Reading a binder's grip on an NTF2-like protein, one variant at a time

The target is a nuclear transport factor 2 family protein from Bradyrhizobium, and its sequence, which may be one domain of the protein, is: MTELPNLHPAAAASLEKWHAMIAGKDLGDLPSITHPEVVFHMPTAINPYHGIEPLVLTMSNAVQIFEEFSYHRQAATADGRNVVLEFSAKVGGKMAKGVDFIRFDGAGKIVELEVMMRPLSGAQALATEMAKRISGALPAESEVK

The binder is a 78-residue miniprotein, and its starting sequence is: SLRGFRKLLDFLIDLAEKYEDNDDVIDYVAYLIILVLDMVMYGNPSPTEEEVEKIKEEIEEEIEKIKARQRRRGRHHR

Computed backbone of the complex, before any changes:
């Protein structure tokens, strides 16, 4: 599992929790390994998202959207603070491959997550599937105040 | 109220399903979905009912232009 001997021990511990959450499709403990000022780059988003709340919302939906999800190659930077995890999945029946590029601080908290993804049809399917889930969480009728 | 965003996303989702086999239309619709999701996540003000209906009309007009361009390409390739 942790075949990244140069990864900082605190980051390695957080990464173990990350894998457990992804495998269980339950991101409820994600805040425990995440810095409050985390920056998150979703592959379909124009702008990055800031903070734990949008990260948890987005990742909680993403784990339900991705089917047949698997990690493959992985690497860490020499400073022990960054990891890249290659993945494959299906989204709306479309093939997708990508990377989760994760940066940790000295306490092992995630400070940045960047997800990059190919091909275009897979990324487009992700946008549609995310829209379905986000739309379902928005109010269907006008609220009177 | 986020009702305007809900209506736009539902409309765009319906379009993505309707045109799932039309790559040019899907490129356009997916781009719009991305824009609306970005506005939701950044807390932009939700469009009014009136604005939603005008936006839907503009989207449908653009889709018809896309389809017309595809018909011209098809005729020229024959």
């Amino acid at each position: 599992m942790t075949e990244l001997p140069n990864l900082h021990p605190a980051a390695a511990a957080s990464l173990e929790k990350w894998h457990a959450m992804i495998a269980g499709k339950d991101l409820g403990d994600l805040p425990s390994i995440t810095h409050p000022e985390v920056v998150f780059h979703m592959p379909t988003a124009i702008n990055p998202y800031h903070g734990i709340e949008p990260l948890v919302l987005t990742m909680s939906n993403a784990v339900q959207i991705f089917e047949e999800f698997s990690y493959h190659r992985q690497a860490a930077t020499a400073d022990g603070r960054n990891v890249v995890l290659e993945f494959s999945a299906k989204v709306g029946g479309k093939m997708a491959k990508g990377v989760d590029f994760i940066r940790f601080d000295g306490a092992g908290k995630i400070v940045e997550l960047e997800v990059m993804m190919r091909p275009l049809s897979g990324a487009q399917a992700l946008a549609t599937e995310m829209a379905k889930r986000i739309s379902g969480a928005l109010p269907a009728e006008s609220e009177v105040k | 109220s986020l009702r305007g965003f809900r209506k736009l996303l539902d409309f765009l989702i319906d379009l993505a399903e309707k045109y799932e086999d039309n790559d040019d239309v899907i490129d356009y619709v997916a781009y719009l979905i991305i824009l609306v999701l970005d506005m939701v996540m950044y807390g932009n003000p939700s469009p009014t009912e009136e604005e939603v209906e005008k936006i839907k009309e503009e989207i449908e007009e653009e889709i018809e232009k896309i389809k017309a361009r595809q018909r011209r390409r098809g005729r020229h390739h024959r």

All structures and outcomes here are computed, not measured: a model generated each interface, and the binding effect was predicted by scoring it.

The working design is, for now, the starting sequence. The first variant is A30L + I34P, both in the binder's second helix. A30 rests against the target's Q124, while I34 sits one turn further along, touching T44, I46 and A127. Would A30L + I34P strengthen the predicted grip on the target?

Prediction: No, it weakens the grip, and by a wide margin. The model finds no dependable placement for either new side chain, so there are no new contacts to read. Proline fits poorly in the middle of a helix, which may be part of the trouble, but the pair was tested together. The working design stays as it was.

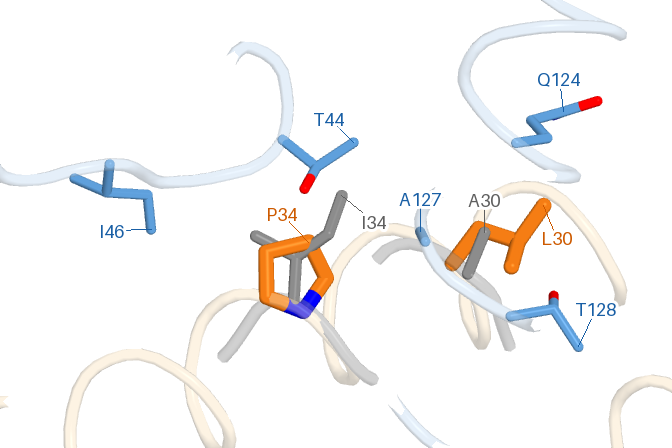
Close-up of A30L and I34P, with the old side chains in gray, the new ones in orange and target residues T44, I46, Q124, A127 and T128 in blue. In every panel, a dashed line is a polar contact in that particular model; the text follows the consensus of the predictions, so the two can differ.

Next comes D10T + Y42L. D10, in the first helix, hydrogen-bonds to the target's S135. Y42, near the end of the second helix, lies against N47 and Y49 and hydrogen-bonds to the backbone of P48. True or false: with D10T + Y42L, the binder is no longer predicted to bind the target as well as the working design.

Prediction: True, it binds less well. T10 makes no lasting contact with the target, and L42 keeps only N47. The binder's D38 gains a hydrogen bond to the backbone of N47, which evidently doesn't make up the difference. A likely factor is that leucine has no hydroxyl with which to replace tyrosine's bond to P48. Neither substitution is kept.

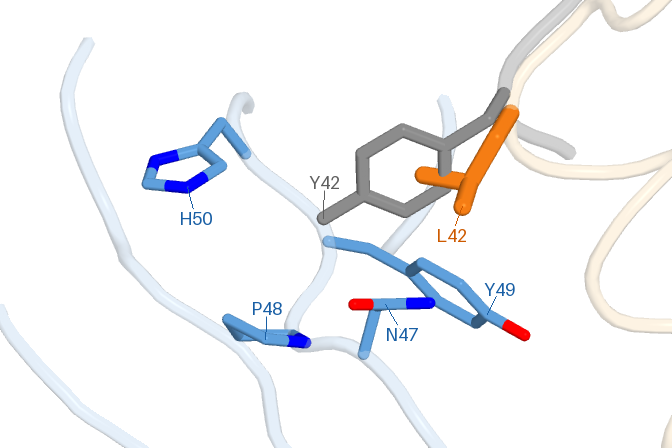
Close-up of Y42L beside target residues N47, P48, Y49 and H50.

The third variant is R6E + I33K. R6, in the first helix, hydrogen-bonds to S135 and to the backbone of S135 and L138, and also touches A140. I33, in the second helix, nestles against A127. Claim: the R6E + I33K variant is a better predicted binder than the working design. Agree or disagree?

Prediction: Disagree; it binds much worse. Neither new side chain can be placed with confidence. R6E reverses a charge and I33K puts a charge beside a small nonpolar alanine; either could plausibly hurt, and the test doesn't separate them. The working design is unchanged.

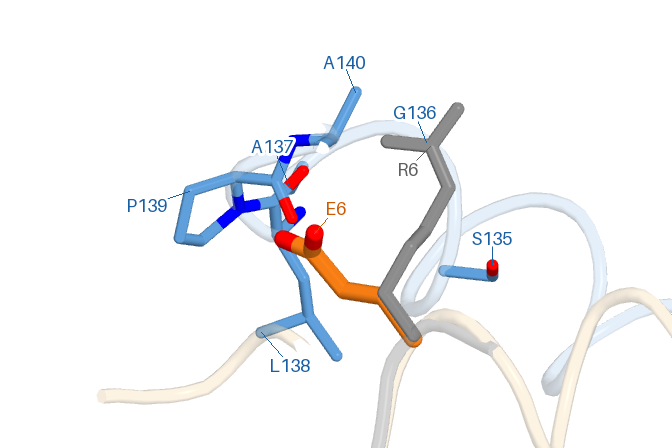
Close-up of R6E, with the variant laid onto the earlier design's pose, near target residues S135, G136, A137, L138, P139 and A140.

Now R3H + V40Y. R3, at the start of the first helix, touches A140, E141 and S142. V40, late in the second helix, only grazes I134. Would R3H + V40Y strengthen the predicted grip on the target?

Prediction: No, it weakens the grip. H3 keeps only E141, whereas Y40 reaches both I134 and L138. More contact at position 40 therefore doesn't bring better predicted binding. Tyrosine may simply be too large for a spot where valine made such light contact, though R3H could share the blame. Both substitutions are dropped.

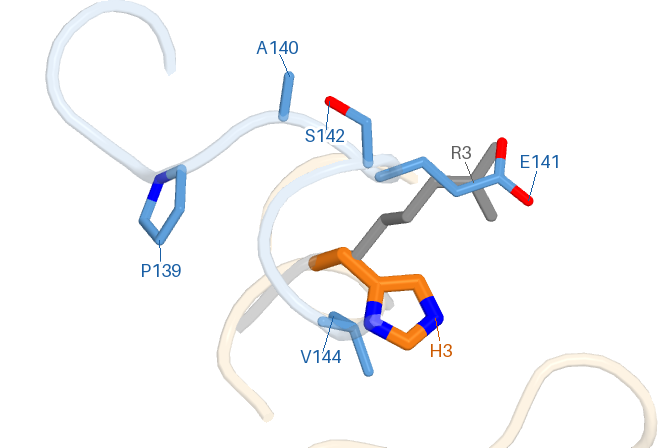
Close-up of R3H near target residues P139, A140, E141, S142 and V144.

V40K + Y42F returns to the end of the second helix. V40 brushes I134, and Y42 contacts N47 and Y49 while hydrogen-bonding to the backbone of P48. True or false: with V40K + Y42F, the binder is no longer predicted to bind the target as well as the working design.

Prediction: True, it binds far less well. The modelled positions of K40 and F42 are too uncertain to interpret. Phenylalanine lacks the hydroxyl behind tyrosine's hydrogen bond, and lysine brings a charge close to nonpolar I134; the inference is that one or both matter. The working design carries on without them.

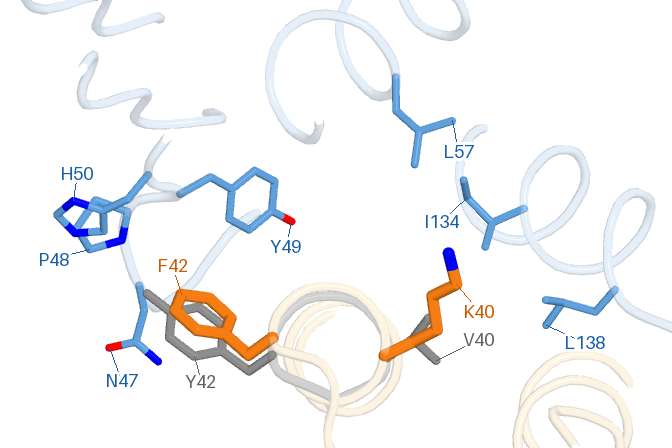
Close-up of V40K and Y42F near target residues N47, P48, Y49, H50, L57, I134 and L138.

Next, two neighbors in the first helix: L9I + D10L. Both face S135, L9 through simple contact and D10 through a hydrogen bond. Claim: the L9I + D10L variant is a better predicted binder than the working design. Agree or disagree?

Prediction: Disagree; it binds much worse. No trustworthy pose emerges for I9 or L10. Leucine's side chain cannot hydrogen-bond, so D10L probably gives up the link to S135, but the effect of L9I can't be separated out. Neither change is carried forward.

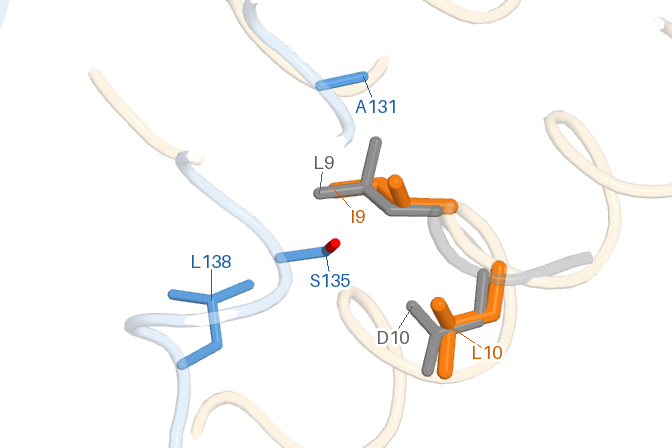
Close-up of L9I and D10L near target residues A131, S135 and L138.

D10Q + I13W stays in the same helix. D10 hydrogen-bonds to S135, and I13 sits against A131 and K132. Would D10Q + I13W strengthen the predicted grip on the target?

Prediction: No, it weakens the grip severely. Again, the model can't settle the new side chains. Tryptophan is much bulkier than isoleucine and may not fit beside A131 and K132, although D10Q may contribute. The working design remains the starting sequence.

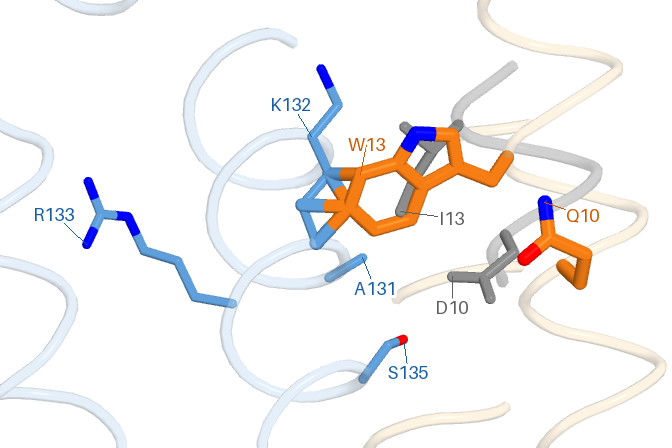
Close-up of D10Q and I13W near target residues A131, K132, R133 and S135.

I13V + H77Y pairs an interface position with a remote one. I13 touches A131 and K132, while H77, in the loose tail, has no lasting contact with the target. True or false: with I13V + H77Y, the binder is no longer predicted to bind the target as well as the working design.

Prediction: False; it binds better now. V13 touches the same two residues as before, and Y77 still has no lasting contact, so the contacts don't explain the gain or show which substitution supplies it. Both are carried forward into a new working design.

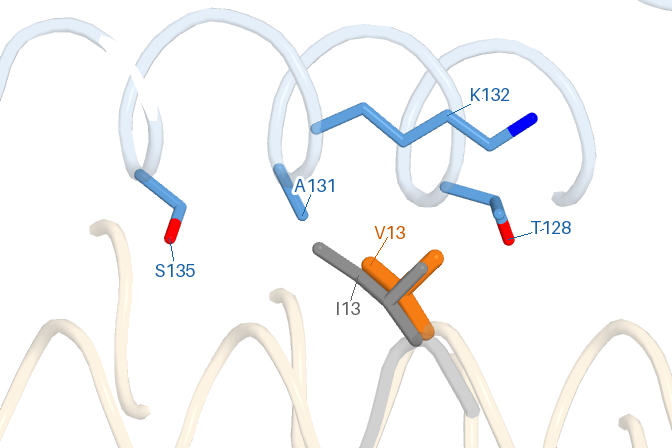
Close-up of I13V near target residues T128, A131, K132 and S135.

On that background comes R6K + V40I. R6 now hydrogen-bonds to the backbone of L138 and touches L138 and A140. V40 lightly meets I134 and L138. Claim: the R6K + V40I variant is a better predicted binder than the working design. Agree or disagree?

Prediction: Agree, it binds better. K6 hydrogen-bonds to S135, through both its side chain and its backbone, and keeps its contact with L138 and A140. I40 touches its neighbors as lightly as valine did. Lysine may suit this spot because it keeps the positive charge while bonding to polar S135, though V40I could also help. Both join the working design.

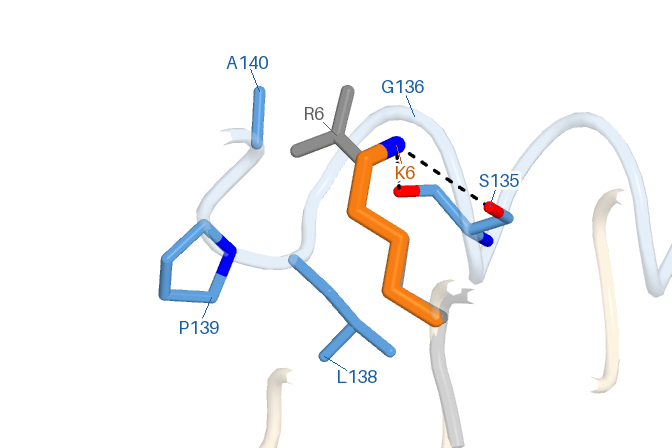
Close-up of R6K near target residues S135, G136, L138, P139 and A140.

I34S + Y42N makes two second-helix positions more polar. I34 touches T44 and A127; Y42 contacts N47 and Y49 and hydrogen-bonds to the backbone of P48. Would I34S + Y42N strengthen the predicted grip on the target?

Prediction: No, binding stays roughly where it was. S34 hydrogen-bonds to the backbone of T44, while N42 has no lasting contact. Elsewhere, A16 gains T128, I33 gains A131 and L37 loses A131. The new polar link at position 34 may offset what is lost at 42, but that is only an inference. With no clear gain, neither is adopted.

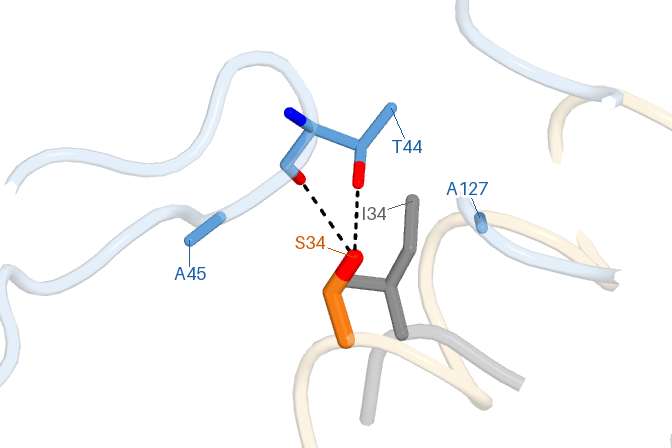
Close-up of I34S near target residues T44, A45 and A127.

K6R + I34T restores arginine at position 6. K6 hydrogen-bonds to S135 and its backbone and touches L138 and A140; I34 rests on T44 and A127. True or false: with K6R + I34T, the binder is no longer predicted to bind the target as well as the working design.

Prediction: True, it binds less well. R6 bonds to the backbone of L138 instead of to S135, and T34 keeps T44 but not A127. L2 picks up P139. Threonine is smaller than isoleucine, which may explain the lost contact, but the two substitutions can't be judged apart. K6 and I34 stay.

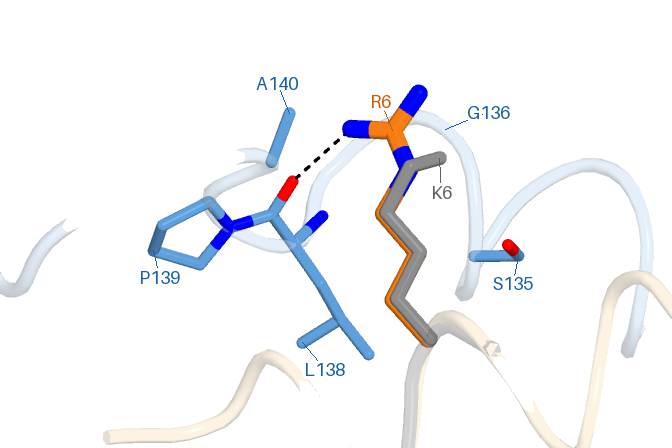
Close-up of K6R near target residues S135, G136, L138, P139 and A140.

Then D10E + I33M. D10 hydrogen-bonds to S135, and I33 lies against A127 and T128. Claim: the D10E + I33M variant is a better predicted binder than the working design. Agree or disagree?

Prediction: Disagree; it binds much worse. E10 has only a faint contact with S135, and M33 trades A127 for A131. K6 gains a hydrogen bond to the backbone of L138, but E17 loses its salt bridge with K132. Glutamate has aspartate's charge on a longer side chain, so length may matter at position 10. The working design is untouched.

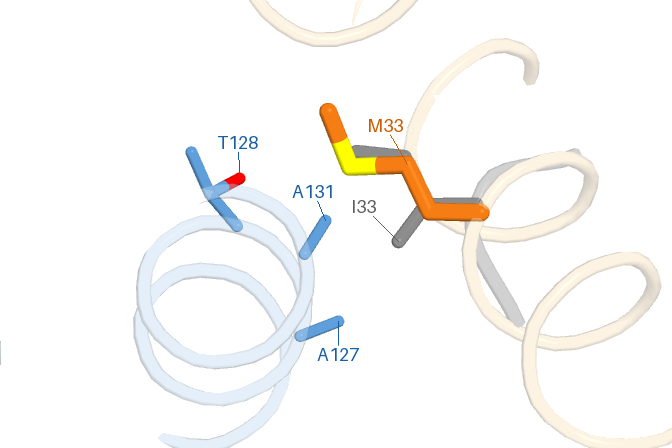
Close-up of I33M near target residues A127, T128 and A131.

L9V + I33Y alters one nonpolar residue on each helix. L9 touches I134 and S135, and I33 touches A127 and T128. Would L9V + I33Y strengthen the predicted grip on the target?

Prediction: No, it weakens the grip by a large amount. Neither V9 nor Y33 has a reliable modelled position. Valine is smaller than leucine and tyrosine larger than isoleucine, so poor fit is a reasonable guess for either one. Both are rejected.

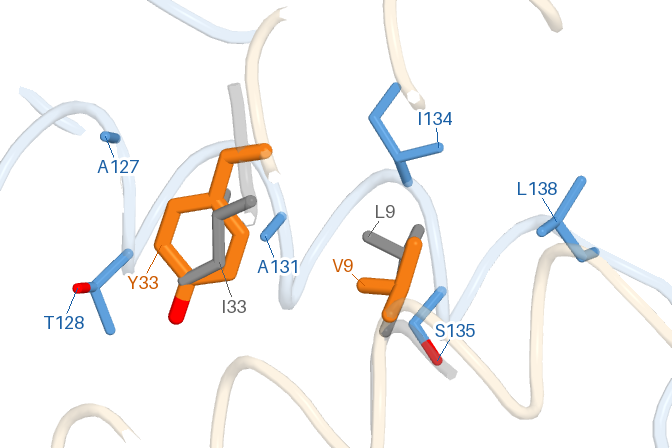
Close-up of L9V and I33Y near target residues A127, T128, A131, I134, S135 and L138.

E20Q + D38R removes two negative charges. E20, in the loop between the helices, has no lasting contact, while D38 hydrogen-bonds to N47. True or false: with E20Q + D38R, the binder is no longer predicted to bind the target as well as the working design.

Prediction: True, it binds far less well. R38 bonds to the backbone of P48 instead of to N47, and Q20 comes faintly near K94. I33 gains A131 and Y42 gains a bond to the backbone of H50, but A30 loses Q124, L37 loses A131 and Y42 loses N47. Reversing the charge at 38 may disturb this neighborhood, though E20Q came with it. D38 and E20 remain.

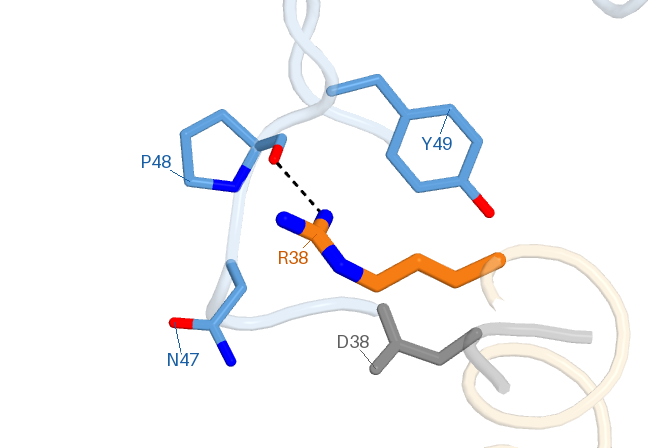
Close-up of D38R near target residues N47, P48 and Y49.

I26M + A30T concerns two residues that both rest against Q124 from the second helix. Claim: the I26M + A30T variant is a better predicted binder than the working design. Agree or disagree?

Prediction: Agree, it binds better. T30 keeps its contact with Q124, while M26 touches it only lightly. Y31 gains I46, and I34 loses A127. Threonine's hydroxyl may be welcome beside polar Q124, but the share due to each substitution is unknown. Both are carried forward.

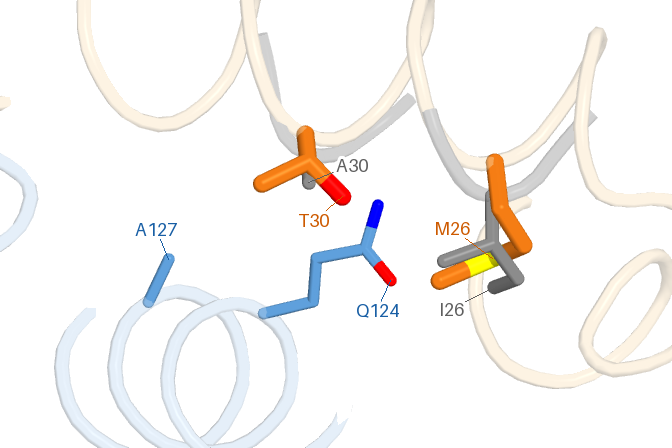
Close-up of I26M and A30T near target residues Q124 and A127.

R3L + I34N comes next. R3 now lightly touches P139 and E141, and I34 contacts T44, A45 and I46. Would R3L + I34N strengthen the predicted grip on the target?

Prediction: Yes, it strengthens binding. N34 hydrogen-bonds to T44, both side chain and backbone, and still touches T44 and A45. L3 rests against E141, L35 gains I46, and D38 gains contact with N47. Asparagine's polar side chain seems well matched to T44; what R3L adds is unclear from the contacts. Both enter the working design.

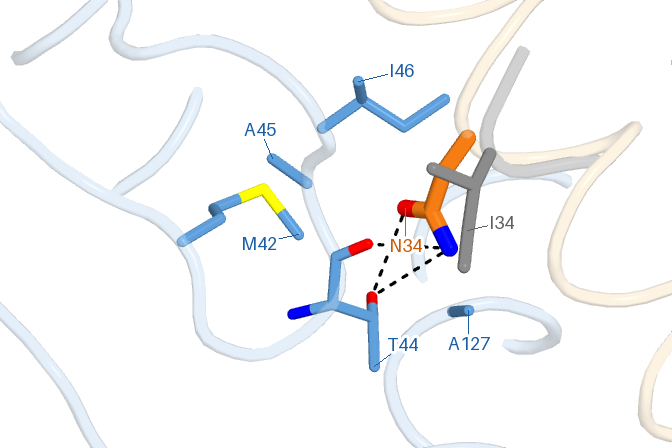
Close-up of I34N near target residues M42, T44, A45, I46 and A127.

V13I + Y42F restores isoleucine at 13 and removes a hydroxyl at 42. V13 touches A131 and K132; Y42 touches N47 and P48 and hydrogen-bonds to the backbone of P48. True or false: with V13I + Y42F, the binder is no longer predicted to bind the target as well as the working design.

Prediction: True, it binds less well. I13 makes the same contacts as V13. F42 touches N47 and Y49 but loses the bond to P48, and D38 gains a hydrogen bond to Y49 while losing its contact with N47. The missing hydroxyl is a plausible cause, though V13I isn't ruled out. Neither is kept.

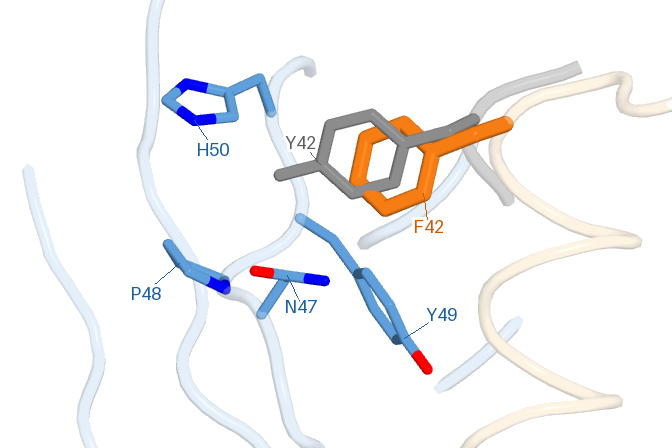
Close-up of Y42F near target residues N47, P48, Y49 and H50.

The best design overall is therefore the one carrying I13V, H77Y, R6K, V40I, I26M, A30T, R3L and I34N, and it is predicted to bind far better than the starting design: SLLGFKKLLDFLVDLAEKYEDNDDVMDYVTYLINLVLDMIMYGNPSPTEEEVEKIKEEIEEEIEKIKARQRRRGRHYR

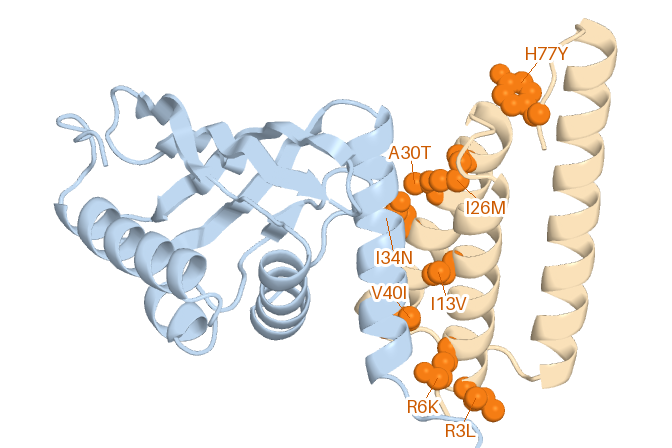
The whole final complex, with the target in pale blue, the binder in pale orange and the side chains that differ from the start shown as orange spheres.

What does this target want from a binder? The predictions favor two helices with distinct jobs. On the first, lysine at 6 and aspartate at 10 offer polar links around S135 and L138. All four replacements tried at D10 (threonine, leucine, glutamine and glutamate) came in weaker variants, though never alone. L9 supplies nonpolar contact, valine at 13 fits beside A131 and K132, and E17 pairs its charge with K132.

On the second helix, I33 favors a nonpolar side chain of its present shape: lysine, methionine and tyrosine all came with large predicted losses, again in company. Position 34 favors asparagine, which can bond to T44. Serine there came with no net change, threonine with a loss and proline with a large one. Threonine at 30 suits Q124, D38 serves N47, and M41 fills a nonpolar patch around Y49, P54 and L57. Tyrosine at 42 looks useful for its bond to P48, since leucine and phenylalanine came with losses, but asparagine came with none, so that lesson is softer.

The things to avoid are proline within the helix, reversed charge at 6 or 38, and large or charged side chains at 40, where isoleucine is favored. Because every variant paired two substitutions, each of these lessons is a lead to test singly, not a settled rule.